# Shaping a nanobody against a YgiT-type zinc finger protein

Our target is a bacterial YgiT-type zinc finger protein, or possibly one domain of it. The site we care about takes in the loop at its amino terminus, several stretches of strand and the start of a helix.

Here is the target: MKCFECGGEVLKTLGAVKMACPDGGFIIFKDIPMNQCRQCGEQYIPGKWAEKIGFMMRNRESLTPSEIIQVPVVTPASDACA

And here is our starting nanobody: EVKLVESGGGLVQPGGSLRLSCAASGRIGRIYAMGWYRQTPGKQRDLVAGIRSDGSINYGDSVKGRFTISRDNTKNTVYLQMNSLKPEDTAVYYCAAMFRERGLSILAGYWGQGTQVTVSS

The two are predicted to dock like this:
């Protein structure tokens, strides 16, 4: 299949989609089918998968995570410490 | 759910013309691009024409000068005017749309079911 942007070859792969939560934080959906152009790097997912992720996000309280990771959150200080 | 509905395909003589249309309906996010691909048996889908939200247009080399893509943004509809049709243009023509959804870092792509165009004497 040819890339919509540049006409280059599109490869099928698996990747991760990060979705922001309204209350802060995020959910990572991994092993999602993706199309990526070898020439320009443009990526997109099948619309059926985008709809599935949207449904899961609307029902995120019912999700069973396969992993839970701790993410460091740092507030940079504006100081003269070097 | 997003649905793409194609129309306008059919049988036409060489040198003839057809006009395809594709309307996007359903729960529509922000359209990034719409366009047309075509496929012959045993081949990959090839880009025919695309139009982005900023109005920029891209044509496949074999159709440049003969085909014209246009868009009616008020109806989320894209058209493909196909002139000077050749037997080599015989294929299933698929409407495609790319959406940018809120919260996604990546585009979502949708396909129509396809419409047959046959150019034959």
């Amino acid at each position: 299949m040819k890339c919509f942007e540049c006409g280059g070859e599109v490869l099928k792969t698996l990747g991760a989609v990060k979705m922001a939560c309204p209350d802060g934080g995020f959910i990572i959906f991994k092993d999602i089918p993706m199309n990526q152009c070898r020439q320009c790097g443009e990526q997109y997912i099948p619309g059926k998968w985008a709809e599935k992720i949207g449904f899961m996000m609307r029902n995120r309280e019912s999700l069973t995570p396969s992993e839970i990771i701790q993410v460091p959150v740092v507030t940079p200080a504006s100081d003269a410490c070097a | 759910e997003v649905k793409l509905v194609e129309s306008g395909g059919g049988l036409v003589q060489p040198g003839g013309s057809l006009r395809l249309s594709c309307a996007a309906s359903g729960r529509i996010g922000r359209i990034y691009a719409m366009g047309w691909y075509r496929q012959t048996p045993g081949k990959q889908r090839d880009l025919v024409a695309g139009i982005r939200s900023d109005g920029s247009i891209n044509y496949g080399d074999s159709v440049k000068g003969r085909f014209t893509i246009s868009r009616d943004n008020t109806k989320n509809t894209v058209y493909l005017q196909m002139n000077s049709l050749k037997p080599e243009d015989t294929a299933v023509y698929y409407c495609a749309a790319m959406f940018r959804e809120r919260g996604l870092s990546i585009l979502a792509g949708y396909w129509g079911q396809g419409t047959q165009v046959t150019v034959s004497s």

Every structure and binding effect we discuss is inferred by computation, not observed in an experiment. Residues are numbered sequentially along each chain, without an antibody numbering scheme, and CDR1 to CDR3 are the binder's variable loops. Each design makes one swap in the parent sequence, meaning the best sequence so far, and is compared with it.

## CDR1 and CDR2 at the amino-terminal loop

We begin in CDR1 with Tyr32 to Asn, which is expected to make little difference. The tyrosine lies against the target's Glu5 and hydrogen-bonds to it, while the shorter asparagine hardly reaches it. That bond seems dispensable here, but with nothing gained, we keep tyrosine.

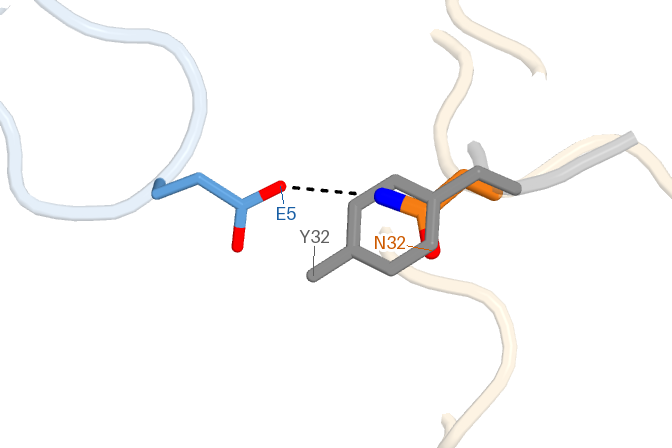
Tyr32 to Asn beside target Glu5, with the old side chain gray, the new one orange and the target's residues blue. Each close-up shows one of several predicted models, with close polar atoms joined by dashes; the discussion ignores those that don't recur across predictions.

In CDR2, swapping Gly50 to Leu leaves predicted binding about the same. Glycine only grazes the target's Phe4, and leucine rests against it. A greasy side chain is a natural partner for an aromatic ring, yet the added contact brings no clear benefit, and glycine stays.

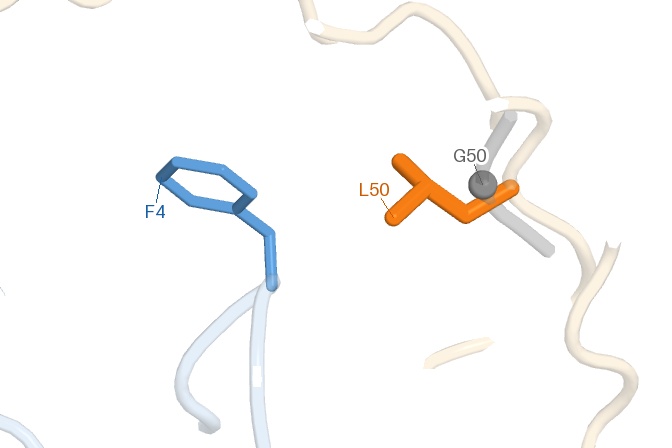
Gly50 to Leu, with the target's Phe4.

At the same position, Gly50 to Glu is expected to hurt. This design has no reliably modelled binding arrangement, so we cannot read its contacts. A negative charge may be unwelcome near the target's hydrophobic Phe4 and acidic Glu5, but that is inference. We discard the swap.

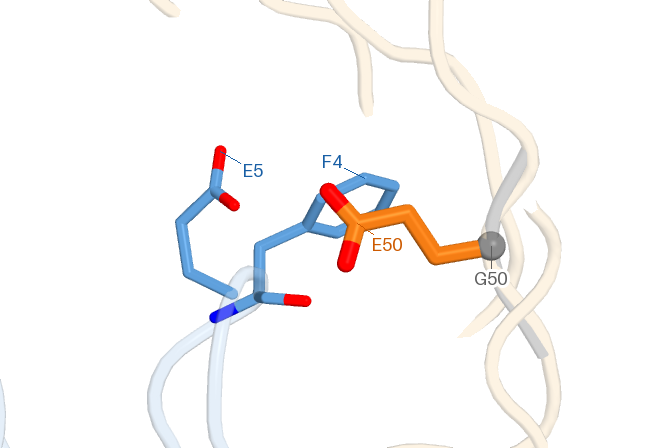
Gly50 to Glu near target Phe4 and Glu5, with the variant laid onto the earlier design's pose.

What about Gly50 to Asn? The prediction is essentially unchanged. Asparagine makes fuller contact with target Phe4 than glycine does and hydrogen-bonds to its backbone. Evidently there is room for a neutral polar group, though its bond may only repay the cost of shedding water. The parent sequence stands.

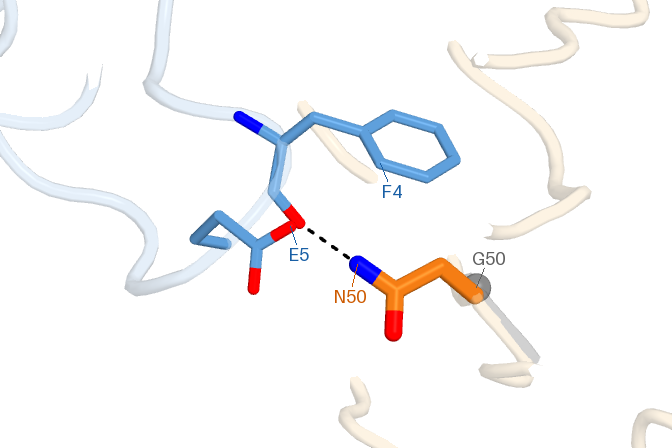
Gly50 to Asn, alongside target Phe4 and Glu5.

## CDR3 along the strands and helix

Moving to CDR3, Leu104 to Ser is expected to be neutral. Leucine leans on target Met19, whereas serine just brushes Lys18. The binder's Ile106 also loses contact with target Met34 and Tyr44, while its Arg45 gains a backbone hydrogen bond with target Lys2. These changes may offset one another, and we retain leucine.

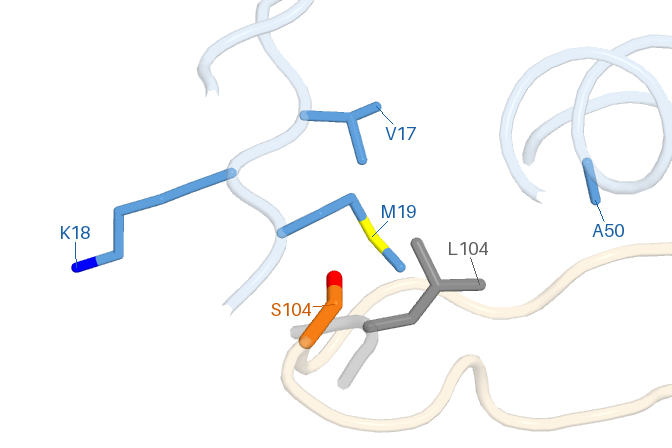
Leu104 to Ser among target Val17, Lys18, Met19 and Ala50.

Next comes Tyr110 to Arg, a swap expected to hurt binding. The tyrosine sits against target Gly47, where the helix begins. With arginine, the complex is too uncertain to interpret. Perhaps a flat ring suits this surface better than a flexible, positive side chain near target Lys48. Tyrosine stays.

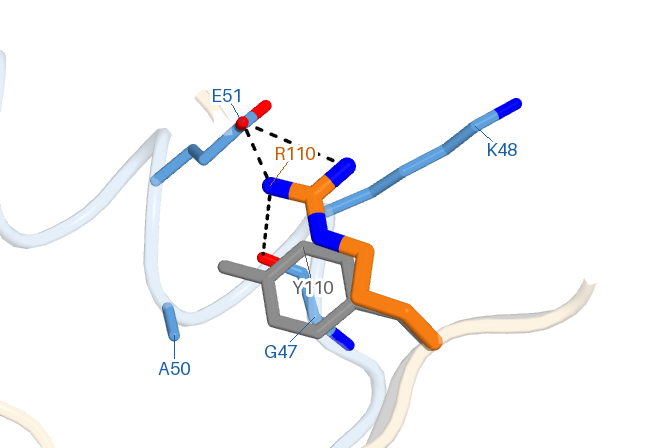
Tyr110 to Arg, with target Gly47, Lys48, Ala50 and Glu51.

Changing Met98 to Ile is expected neither to help nor to hurt. Methionine touches both Phe4 and Tyr44 of the target, and isoleucine keeps only Phe4. New hydrogen bonds elsewhere may compensate, linking binder Leu107 to target Gln43 through their backbones, and binder Tyr110 to target Glu51. We do not carry this forward.

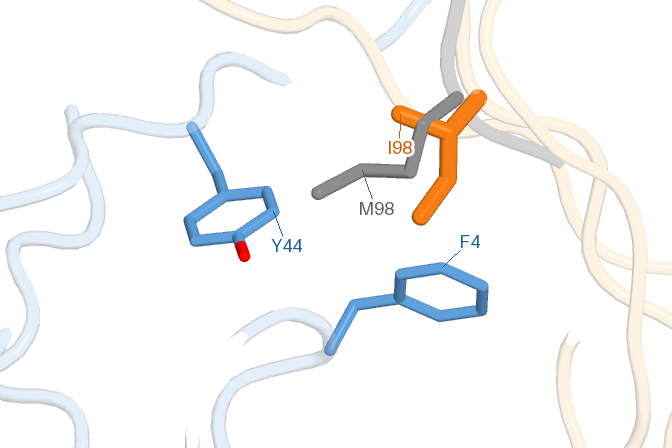
Met98 to Ile beside the target's Phe4 and Tyr44.

Now take Met98 to Leu, which is expected to help. Leucine keeps contact with both target rings, Phe4 and Tyr44, and binder Ser105 gains a hydrogen bond to the backbone of target Lys18. Leucine is less flexible than methionine and branches farther from the backbone than isoleucine, so it plausibly fits these rings better than either. This design becomes the parent sequence.

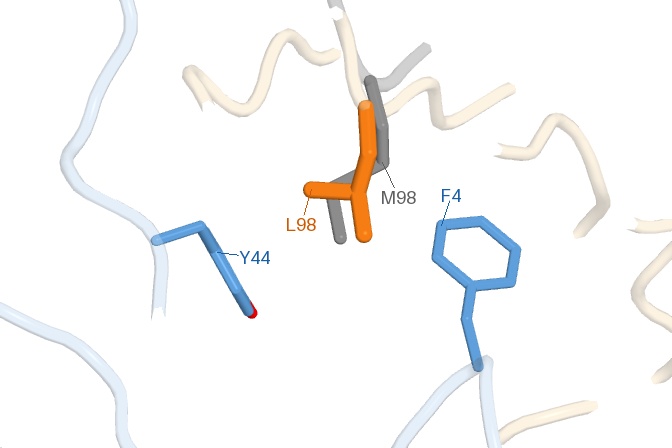
Met98 to Leu beside the target's Phe4 and Tyr44.

Farther along CDR3, Gly109 to Ile is expected to help a great deal. Glycine already forms backbone hydrogen bonds with target Ile45 and Gly47. Isoleucine preserves them and adds a side chain that meets target Met1. It may both fill a hydrophobic gap and steady the extended backbone.

The neighbours adjust too. Binder Gln44 and Arg45 pick up contacts with target Lys2, and binder Arg52 shifts its packing from target Glu5 to Phe4. Meanwhile, binder Tyr37 stops resting on Phe4, and the Ser105 hydrogen bond disappears. Ile109 joins Leu98 in the parent sequence.

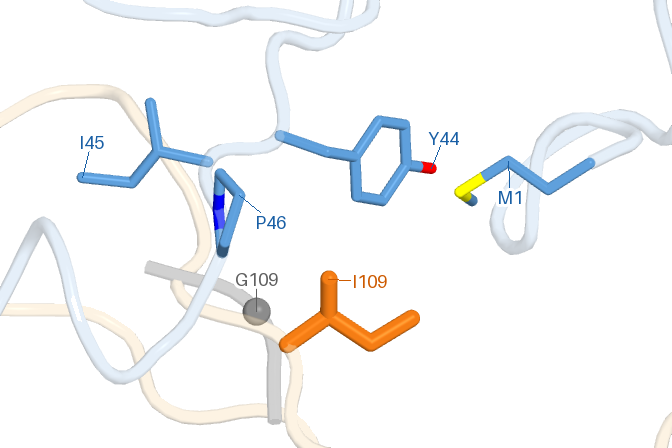
Gly109 to Ile, with target Met1, Tyr44, Ile45 and Pro46.

## Around the target's Glu5 and Ile45

Back in CDR1, we have Tyr32 to Arg, and it is expected to hurt. You might imagine a salt bridge with target Glu5, but arginine gives up tyrosine's contacts there and finds no lasting partner. Binder Glu1 gains contact with target Glu51, but binder Arg100 loses its salt bridge to target Glu42, and binder Leu107 lets go of target Glu42 and Gln43. We keep tyrosine.

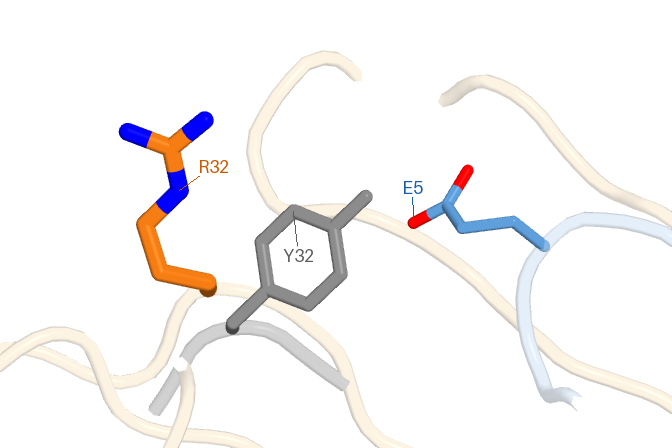
Tyr32 to Arg near the target's Glu5.

In CDR3, the design with Ala108 to Trp is expected to hurt binding. Alanine lightly touches target Ile45, Gly47 and Ala50, while tryptophan presses against Val17, Ile45, Trp49 and Ala50. Those contacts do not explain the loss. The bulky ring may strain a segment whose neighbours pair with the target's backbone. Alanine remains.

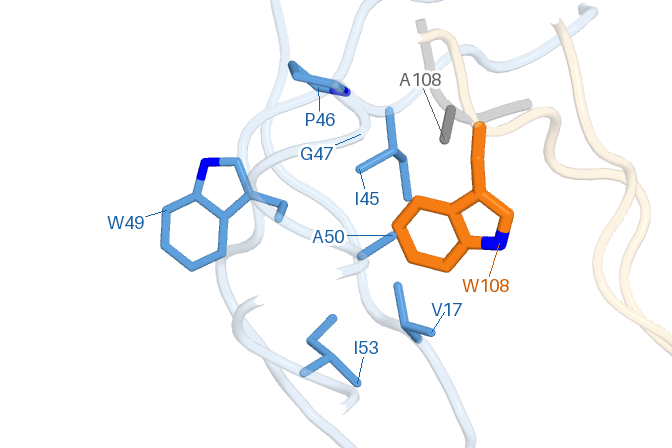
Ala108 to Trp amid target residues including Val17, Ile45, Trp49 and Ala50.

And Tyr32 to Asp, in CDR1? This is expected to hurt, so we leave it behind. Aspartate loses the hold on target Glu5 and may be repelled by it. Since asparagine is tolerated, albeit in an earlier parent sequence, the trouble at this position may be charge of either sign more than the missing ring.

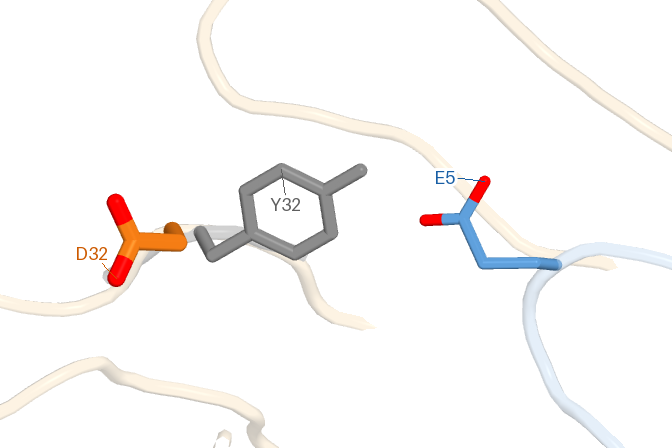
Tyr32 to Asp near the target's Glu5.

## The loops around the target's Met19, Phe4 and Glu42

Swapping Arg102 to Tyr in CDR3 has no clear predicted effect. Arginine has no persistent contact, whereas tyrosine nestles among target Val17, Met19, Ile45 and Ile53 and hydrogen-bonds to the backbone of Ala50. The chemistry looks suitable, and the contacts leave the flat result unexplained. The parent sequence is unchanged.

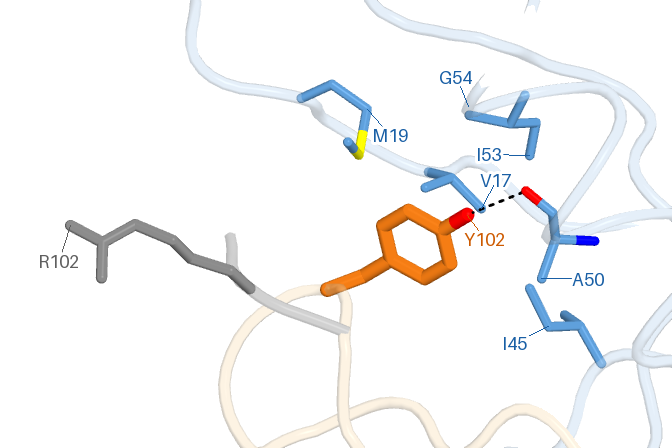
Arg102 to Tyr near target Val17, Met19, Ile45, Ala50 and Ile53, with the old binder laid onto the new pose.

With Met34 to Tyr in CDR1, expected binding holds steady. Both residues make only glancing contact with target Phe4, so this position probably contributes little directly. We keep methionine.

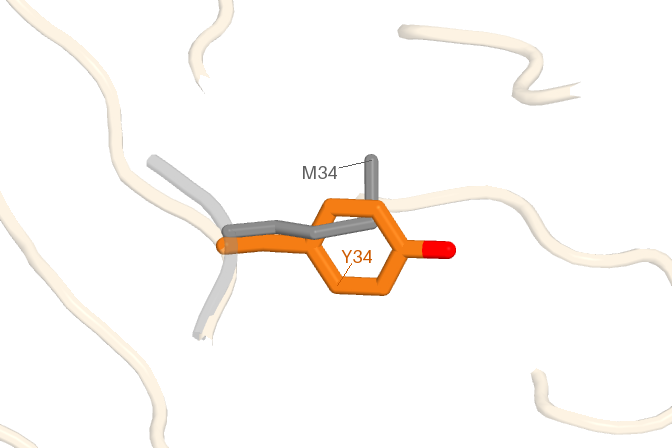
Met34 to Tyr, with no target residue close enough to be drawn.

Returning to CDR3, Leu104 to Val is expected to change little. In this parent sequence, leucine reaches target Val17 and Met19. The shorter valine holds only Met19, while binder Ile106 takes up contact with Val17. As with serine, the position seems forgiving, and leucine stays.

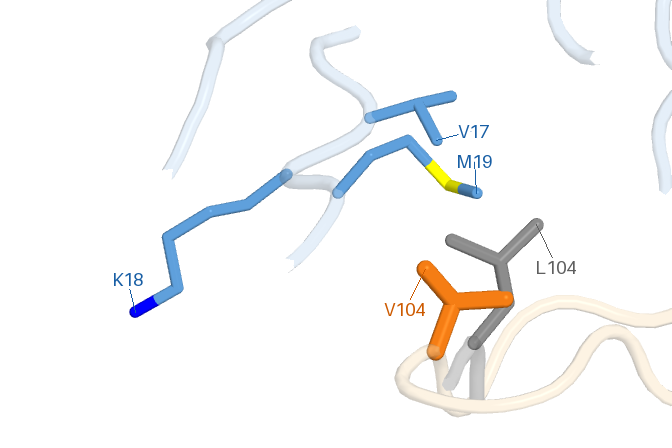
Leu104 to Val alongside target Val17, Lys18 and Met19.

Nearby, Glu101 to Ile is expected to help. Glutamate has no stable partner on the target, but isoleucine settles against its Met19 and Ile45. Replacing a charge with a hydrocarbon beside this greasy patch likely outweighs the loss of the salt bridge between binder Arg100 and target Glu42. We take Ile101 into the parent sequence.

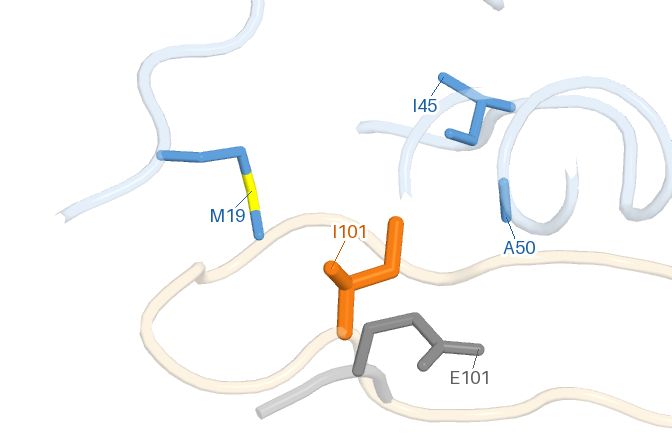
Glu101 to Ile, with target Met19, Ile45 and Ala50.

Over in CDR2, Gly50 to Ser comes out about level in predicted binding. Serine contacts target Phe4 more fully than glycine, but binder Arg52 loses its contact with that residue. This looks like an even trade, and we retain glycine.

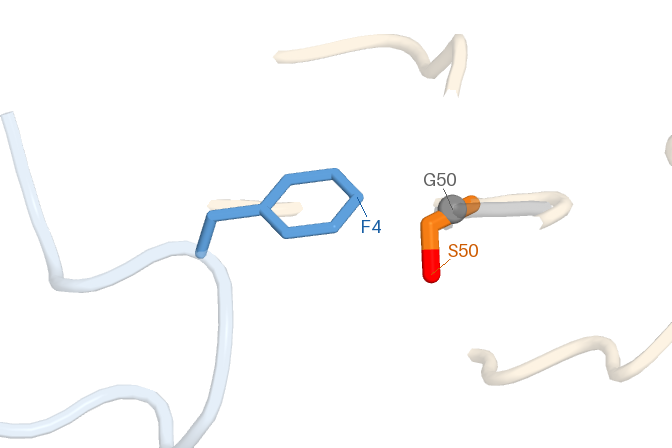
Gly50 to Ser next to the target's Phe4.

In CDR3, Ser105 to Asp is expected to leave binding much as it is. Serine skims target Glu42 and Gln43, and aspartate brings a like charge close to Glu42. Water may screen the repulsion, although the contacts alone cannot tell us. The swap is not kept.

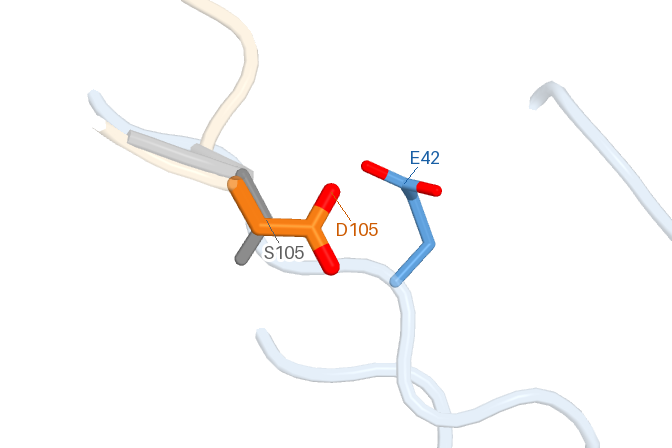
Ser105 to Asp next to the target's Glu42.

## The whole interface

The best design overall combines Met98 to Leu, Glu101 to Ile and Gly109 to Ile, all in CDR3. It is predicted to bind far better than the start, and its interface is modelled with confidence.

Here is its sequence: EVKLVESGGGLVQPGGSLRLSCAASGRIGRIYAMGWYRQTPGKQRDLVAGIRSDGSINYGDSVKGRFTISRDNTKNTVYLQMNSLKPEDTAVYYCAALFRIRGLSILAIYWGQGTQVTVSS

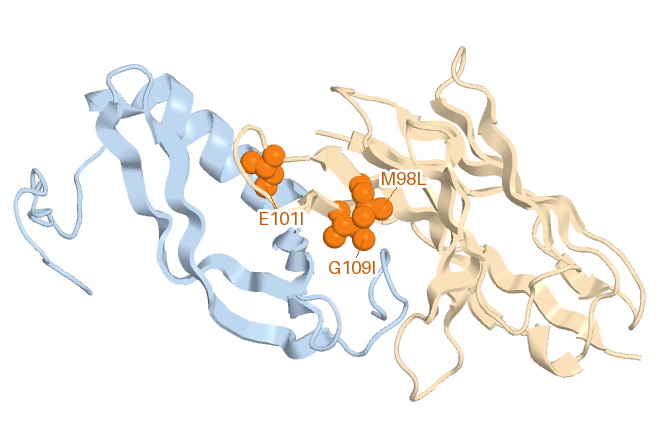
The final complex, with the target pale blue, the binder pale orange and the changed side chains, Leu98, Ile101 and Ile109, as orange spheres.

So what does this target want? The predictions favor a CDR3 that pairs with the target's backbone and surrounds that pairing with medium-sized hydrophobic side chains. Binder Leu107 and Ile109 supply the backbone bonds, spanning target Gln43, Ile45 and Gly47. Isoleucine at binder position 109 also covers target Met1, leucine at 98 meets target Phe4 and Tyr44, and isoleucine at 101 meets target Met19 and Ile45. Alongside them, binder Ile106 lies on the strand and aromatic Tyr110 on the helix.

In the model, the target's amino-terminal loop is held by framework residues Tyr37, Gln44, Arg45, Leu47 and Trp111, though no swap tests them. Binder Tyr32 and Arg52 offer target Glu5 a hydrogen bond and a salt bridge, respectively.

On the binder, the predictions favor avoiding charge at position 32, glutamate at 50, tryptophan at 108 and arginine at 110. They tolerate the uncharged swaps at 50 and the changes tried at 34, 102, 104 and 105. Added contact alone does not ensure a predicted gain: what they favor here is aliphatic side chains that fit the target's hydrophobic surfaces while preserving the backbone pairing.